# Side-chain edits in a nanobody directed at a GIY-YIG domain protein

The target is a bacterial protein containing a GIY-YIG domain, a fold commonly found in nucleases. The site is a face of β-strands bordered by a helix and by loops, with exposed hydrophobic side chains lying among polar and charged ones.

Target sequence: MKRRSDRNYVLYSVTCSDTGDFYIGLTVATGRAFLRSVKVRWQKHVSRAYRENKAWAFCDFLRNNADADFRYEVIEVIRGRKNAYQRERELIAEFEPTLNTF

Starting nanobody (VHH): EVQLQESGGGLVQAGGSLRLSCAASGSISKTHTVGWYRQAPGKQREVVAVIEPFQPPRYVDSVKGRFTISRDNAKNTVYLQMNSLKPEDTAVYYCNVRRYRRGYIDEWGKGTLVTVSS

All structures and binding outcomes described here are computed predictions, not measurements. Residues are numbered sequentially along each chain, not by an antibody scheme. Each round edits the parent sequence, meaning the best design so far, and is compared with it.

Round 1. The binder receives arginine in place of Phe54, a CDR2 residue lying against the target's Ser13, Phe22, Ile24, Ile75, Leu91 and Phe95. The variant ranks far lower and is set aside. It has no reliably modelled pose, probably because this largely hydrophobic patch offers little to compensate a buried charge.

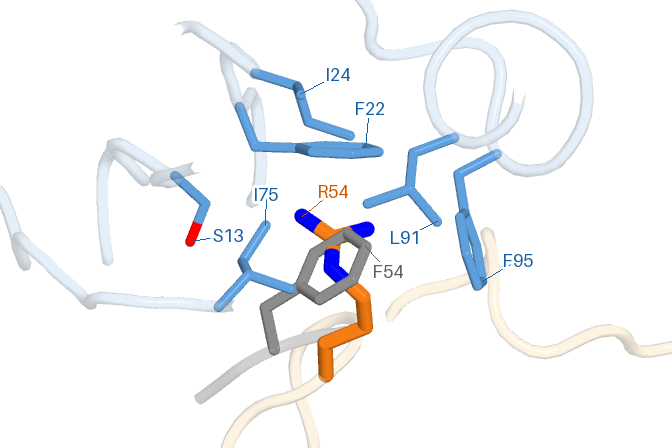
Arginine in place of Phe54 near the target's Phe22, Ile24, Ile75 and Phe95, with the old side chain gray, the new one orange and target residues blue. Here and below, any dashes link polar atoms that lie close in one sampled model; the text follows the consensus of the predictions, so the two can differ.

Round 2. Alanine is tried in place of CDR2's Gln55, which hydrogen-bonds to the target's Ser13, Thr15 and Arg71. This design underperforms in silico, and its placement on the target becomes uncertain. A methyl group cannot make the amide's hydrogen bonds, which plausibly help to locate the loop in this parent.

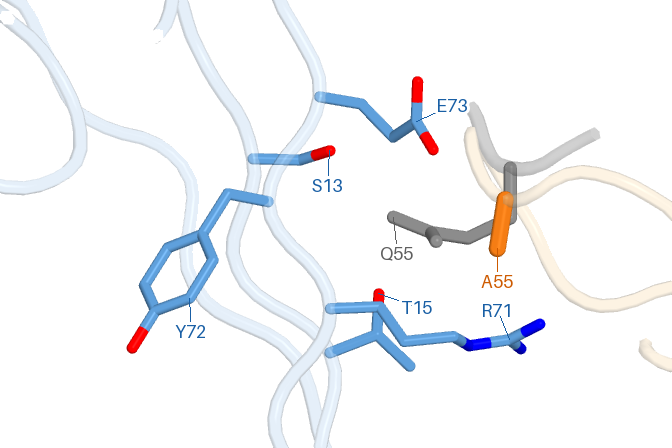
Alanine in place of Gln55, with the target's Ser13, Thr15 and Arg71.

Round 3. CDR2 takes alanine in place of Glu52 and isoleucine in place of Arg58. The glutamate forms a salt bridge with the target's Arg71, while Arg58 rests against that same residue despite their like charges. The pair ranks far lower, and no dependable complex emerges. Removing an apparent repulsion is not enough here, although the cost cannot be divided between the edits.

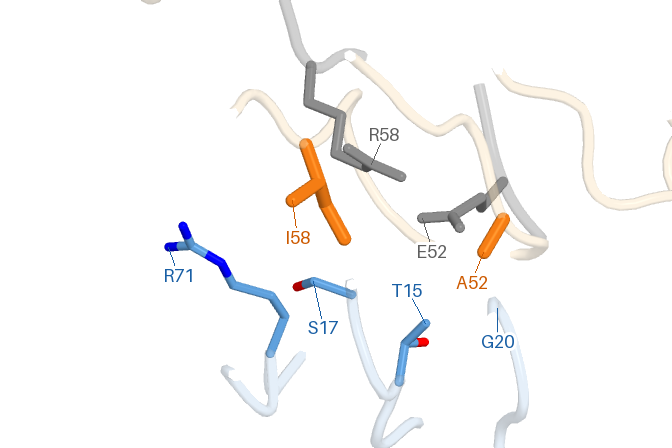
Alanine in place of Glu52 and isoleucine in place of Arg58, with the target's Thr15, Ser17 and Arg71.

Round 4. The binder carries glutamine in place of Glu52, the salt-bridge partner of the target's Arg71. Its rank is essentially unchanged, so the parent sequence stays. The glutamine hydrogen-bonds to the backbone of the target's Ser17, suggesting that the charge is dispensable when another polar contact is available.

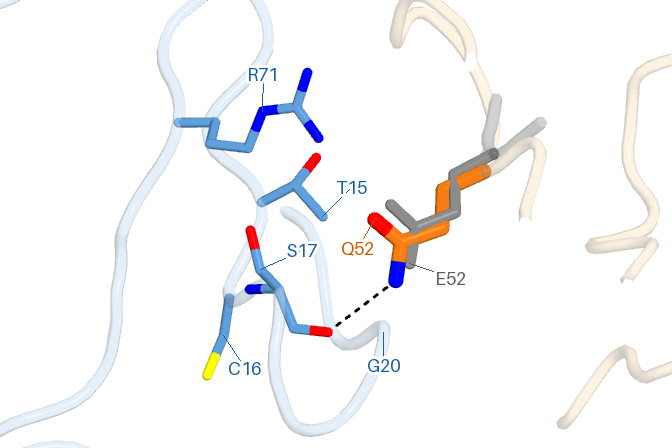
Glutamine in place of Glu52, with the target's Ser17 and Arg71.

Round 5. Alanine goes in place of Pro56, a CDR2 residue resting on the target's Glu73. The variant is predicted to bind more weakly and is not kept. Alanine only grazes Glu73. Proline also restricts the backbone, so the loss may reflect a looser loop as well as poorer packing.

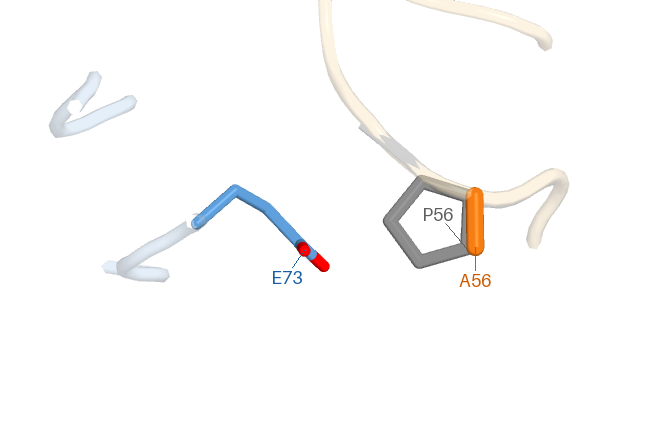
Alanine in place of Pro56, with the target's Glu73.

Round 6. The edit is tryptophan in place of the binder's Arg58, which sits against the target's Arg71. The design underperforms by a wide margin in silico, with no trustworthy pose. An aromatic ring can stack on arginine in principle, but this polar edge may suit a flexible, hydrogen-bonding side chain better.

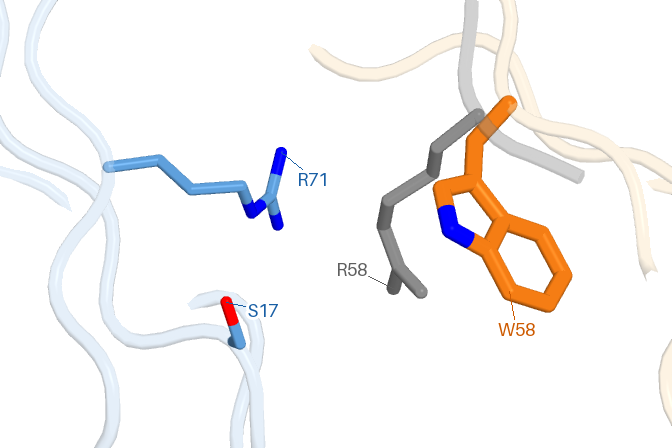
Tryptophan in place of Arg58, with the target's Ser17 and Arg71.

Round 7. This variant has arginine in place of Lys30 in CDR1 and serine in place of Arg101 in CDR3. Lys30 pairs with the target's Glu94 and touches Phe95, while Arg101 lies on the target's Thr98. The combination ranks lower and is dropped. Arg30 keeps the salt bridge but approaches the target's positive Arg87, and Ser101 touches the target's Glu96. The binder's Pro53 and Phe54 also lose contact with the target's Phe22. Repulsion or lost packing could be responsible, and neither edit is isolated.

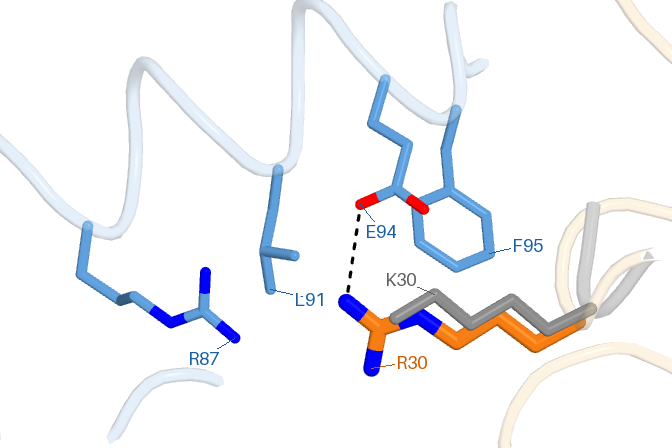
Arginine in place of Lys30, with the target's Arg87, Glu94 and Phe95.

Round 8. The binder receives arginine in place of Thr31, histidine in place of Glu52 and asparagine in place of Tyr100. Thr31 in CDR1 touches the target's Glu94 and Phe95, Glu52 pairs with its Arg71, and Tyr100 in CDR3 makes no lasting contact. The design outperforms the parent in silico, and all three edits are carried forward. Arg31 retains the helix contacts. His52 meets the target's Thr15 and Gly20 and hydrogen-bonds to the Ser17 backbone, while Asn100 bonds to the Gly20 backbone and touches Phe22. Elsewhere, the binder's Arg58 gains a salt bridge with the target's Asp69, and Gln55 leaves the target's Arg71. A fuller grip on the loop around Gly20 may explain the gain, though no single edit can be credited.

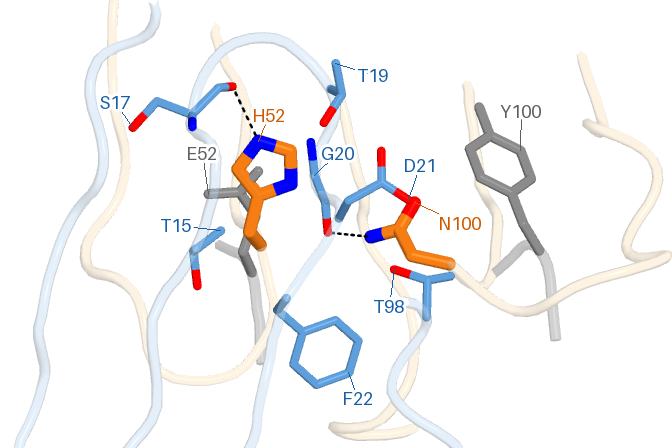
Histidine in place of Glu52 and asparagine in place of Tyr100, with the target's Thr15, Ser17, Gly20 and Phe22.

Round 9. Lysine is put in place of the binder's Arg101, which now forms a salt bridge with the target's Glu96. Binding is predicted to be tighter, and this becomes the parent sequence. Lysine keeps the bridge, and the neighbouring Arg102 gains a hydrogen bond to the backbone of the target's Thr98. The slimmer side chain may let CDR3 settle more closely.

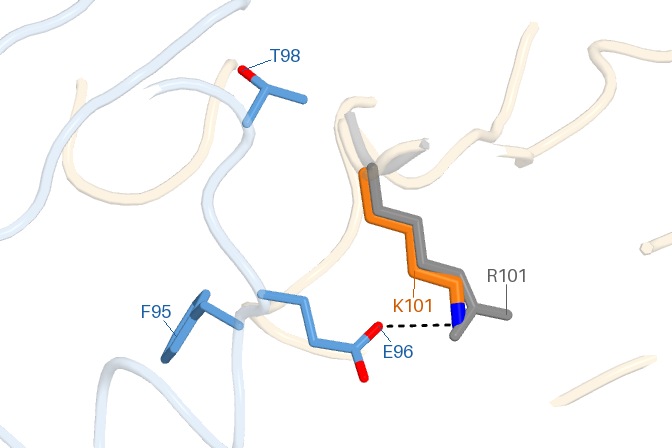
Lysine in place of Arg101, with the target's Phe95, Glu96 and Thr98.

Round 10. The binder takes serine in place of both Pro56 and Arg58, and arginine in place of Lys101. Pro56 now only brushes the target's Glu73, Arg58 touches its Ser17 and lies near Arg71, and Lys101 pairs with its Glu96. The variant ranks far lower. Ser56 hydrogen-bonds to the target's Arg71, but Ser58 scarcely reaches it, and Arg101 makes no salt bridge. CDR3 also loses backbone hydrogen bonds to the target's Phe95 and Thr98, which may outweigh the new bonding.

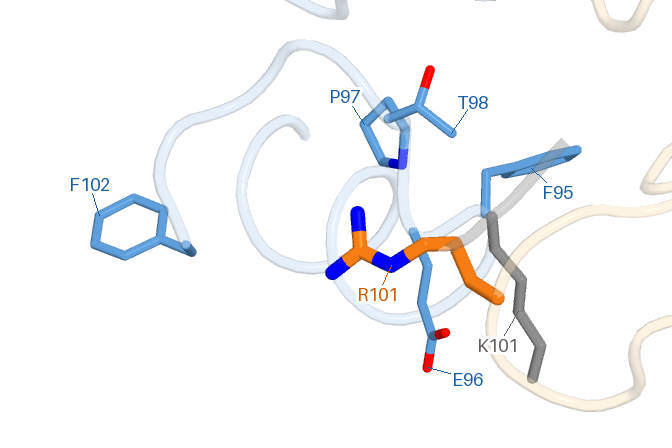
Arginine in place of Lys101, with the target's Glu96, Thr98 and Phe102.

Round 11. Asparagine is introduced in place of Gly103, a CDR3 residue with no persistent target contact. The design is predicted to bind far more weakly, and its pose is unresolved. Direct contacts do not explain this; glycine may allow a backbone turn that the loop needs.

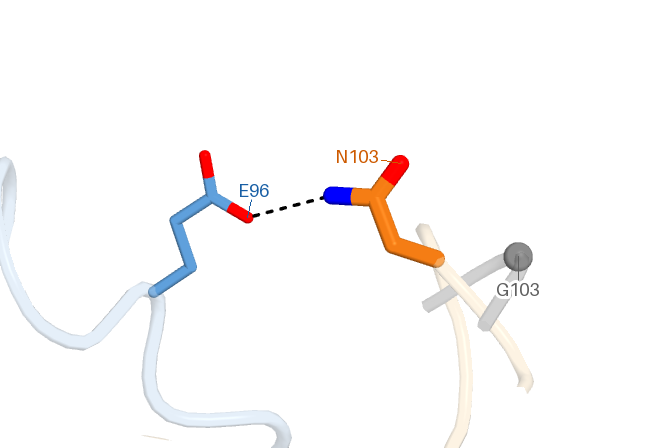
Asparagine in place of Gly103, with the target's Glu96.

Round 12. Alanine in place of Gln55 is tested on the current parent, where the glutamine hydrogen-bonds to the target's Thr15. It underperforms heavily in silico. Alanine still touches Thr15 but cannot make that bond, and the binder's Arg99 and Arg102 lose backbone hydrogen bonds to the target's Glu94, Phe95 and Thr98. A small change in CDR2 thus seems to unsettle CDR3.

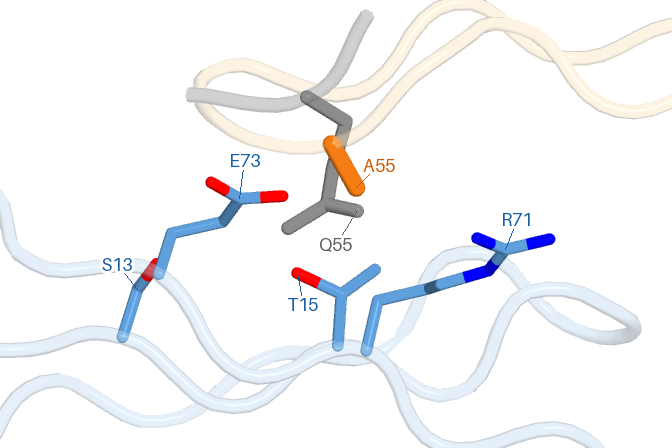
Alanine in place of Gln55, with the target's Ser13, Thr15, Arg71 and Glu73.

Round 13. The binder has aspartate in place of Asn100, which bonds to the backbone of the target's Gly20 and touches Phe22. This variant ranks far lower. Aspartate makes only marginal contact with the target's Thr19, Asp21 and Thr98, and the binder's Lys101 loses its salt bridge. Although similar in shape to asparagine, aspartate lacks the amide donor and brings negative charge near Asp21, both likely drawbacks.

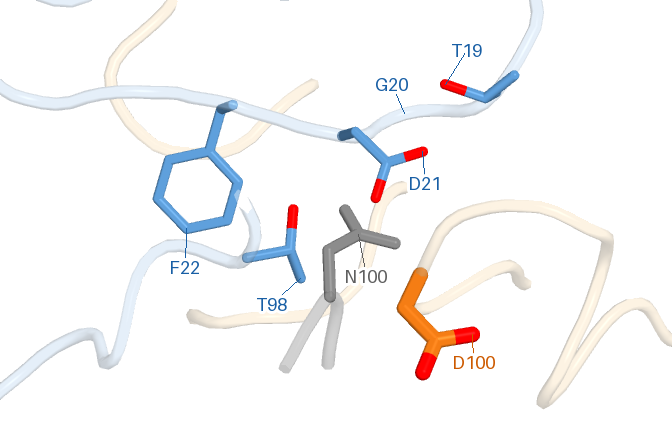
Aspartate in place of Asn100, with the target's Gly20, Asp21 and Phe22.

Round 14. The edits are leucine in place of Phe54, phenylalanine in place of Asn100 and leucine in place of Lys101. The old residues engage the target's hydrophobic patch, Gly20 and Glu96, respectively. Weaker binding is predicted, so the parent stays. Leu54 keeps the patch contacts, but Phe100 moves to the target's Thr19 without the Gly20 hydrogen bond, and Leu101 exchanges the salt bridge for contacts with the target's Asp21 and Thr98. Lost polar pairing is a plausible cause, though the edits are not separated.

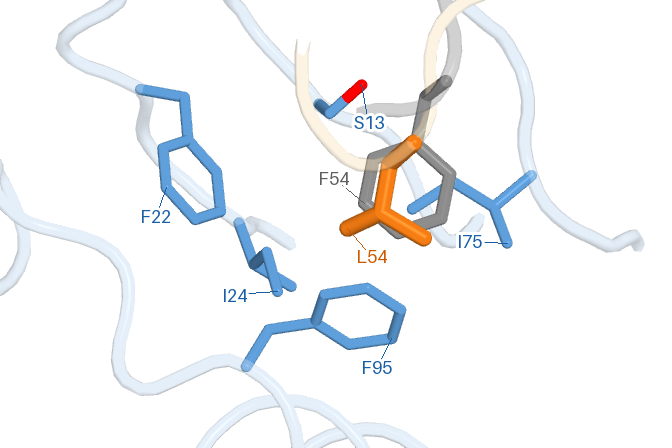
Leucine in place of Phe54, with the target's Phe22, Ile24, Ile75 and Phe95.

Round 15. CDR2 receives alanine in place of Gln55 and serine in place of both Pro56 and Arg58, residues that meet the target's Thr15, Glu73 (faintly) and Ser17, respectively. The design ranks far lower and yields no credible pose. Since Ala55 alone is costly in this parent, the result says little about the serines.

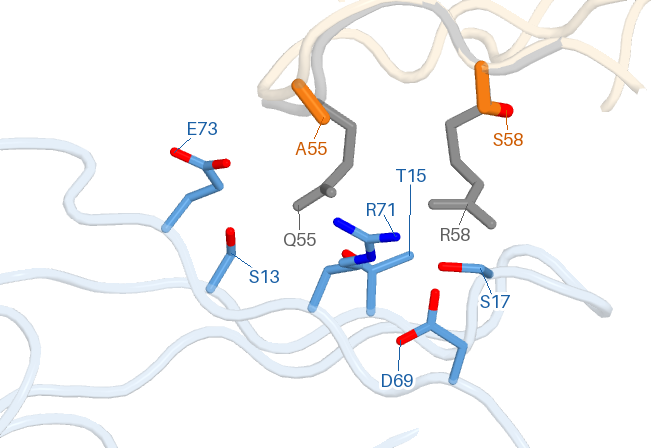
Alanine in place of Gln55 and serine in place of Arg58, overlaid on the parent's pose, with the target's Thr15, Ser17 and Arg71.

Round 16. Serine in place of both Pro56 and Arg58 is tried with no other edit, in the stretch of CDR2 facing the target's Glu73, Ser17 and Arg71. The pair is predicted to bind much more weakly. Ser56 hydrogen-bonds to the target's Arg71 and Glu73, yet CDR3 loses contacts with its Phe22, Phe95 and Thr98, as in round 10. The serines therefore suffice for a large loss, perhaps by giving up proline's rigidity and arginine's reach.

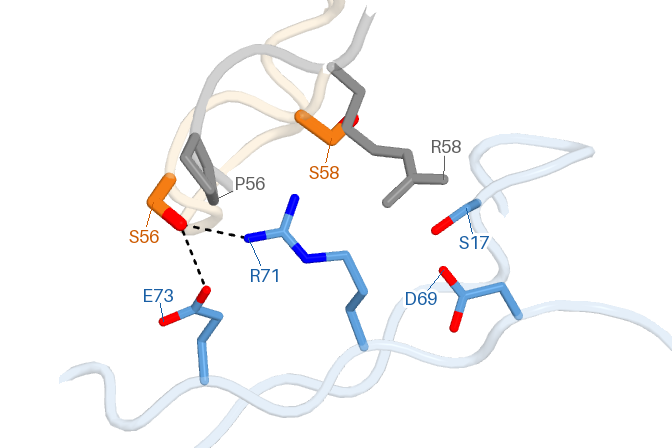
Serine in place of Pro56 and Arg58, with the target's Ser17, Asp69, Arg71 and Glu73.

Round 17. The binder takes tyrosine in place of His52 and glycine in place of Gln55. Both old residues touch the target's Thr15, and His52 also meets its Gly20 and the Ser17 backbone. The variant ranks higher and becomes the parent sequence. Tyr52 keeps the histidine's contacts and adds packing against the target's Ser17 and Arg71, while Gly55 only skims its Glu73. The binder's Arg31 shifts its salt bridge from the target's Glu94 to Glu96, and Arg58 no longer crowds the target's Arg71. The larger ring may compensate for the missing glutamine, or glycine may permit a conformation that alanine cannot; neither edit is tested alone.

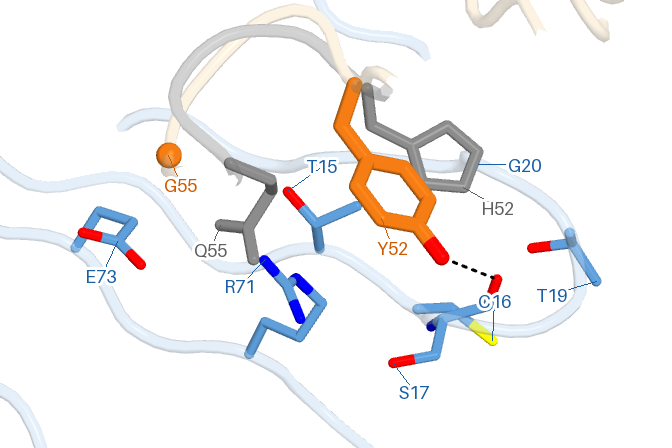
Tyrosine in place of His52 and glycine in place of Gln55, with the target's Thr15, Ser17, Gly20 and Arg71.

Round 18. Arginine goes in place of both Lys30, which pairs with the target's Glu94, and Lys101, which now rests on its Thr98. The design underperforms markedly in silico and is not kept. Arg30 touches the target's Phe95 but loses the salt bridge, and Arg101 lies against its Glu96 and Thr98. The binder's Arg31 switches back to Glu94, and Tyr52 leaves the target's Arg71. With charge unchanged, side-chain shape is the likely cause.

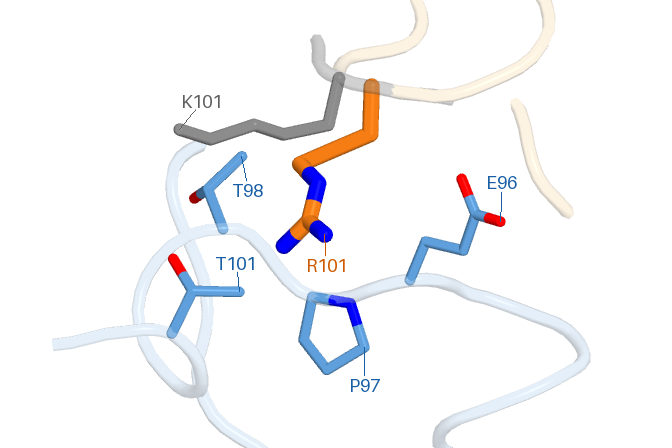
Arginine in place of Lys101, with the parent overlaid on the new pose, beside the target's Glu96, Pro97 and Thr98.

The best design is that of round 17, which differs from the start by Arg31, Tyr52, Gly55, Asn100 and Lys101. It ranks far higher than the starting nanobody, although its predicted interface is only moderately confident.

Final sequence: EVQLQESGGGLVQAGGSLRLSCAASGSISKRHTVGWYRQAPGKQREVVAVIYPFGPPRYVDSVKGRFTISRDNAKNTVYLQMNSLKPEDTAVYYCNVRRNKRGYIDEWGKGTLVTVSS

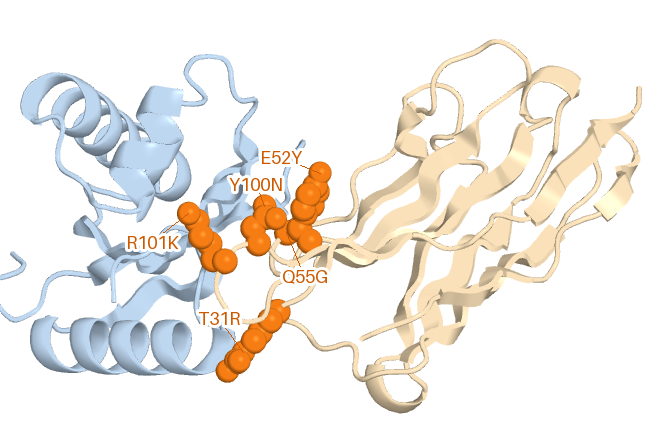
The final complex, with the target pale blue, the binder pale orange and side chains that differ from the start as orange spheres.

The predictions favor a hydrophobic anchor surrounded by well-fitted polar contacts. The binder's Phe54, supported by Pro53, covers the patch formed by the target's Phe22, Ile24, Ile75 and Phe95. Arginine is disfavored there, while leucine keeps the contacts but is untested alone. Along the target's Thr15, Ser17 and Gly20, the favored residue at binder position 52 is a ring that can hydrogen-bond, best seen as tyrosine paired with Gly55. Position 100 suits a neutral amide, which in the final model bonds to the target's Asp21.

Near the target's acidic Glu94 and Glu96, the models favor positive side chains: the binder's Lys30, Arg31 and Arg99. Lysine is preferred to arginine at position 101, and probably at 30, where arginine appears only in combinations. Arg58, which finally pairs with the target's Asp18, is worth retaining, as are Pro56 and Gly103, whose likely role is to shape their loops. The predictions argue against alanine at 55, tryptophan at 58, aspartate at 100 and paired serines at 56 and 58, and against assuming that a residue with little target contact is free to change.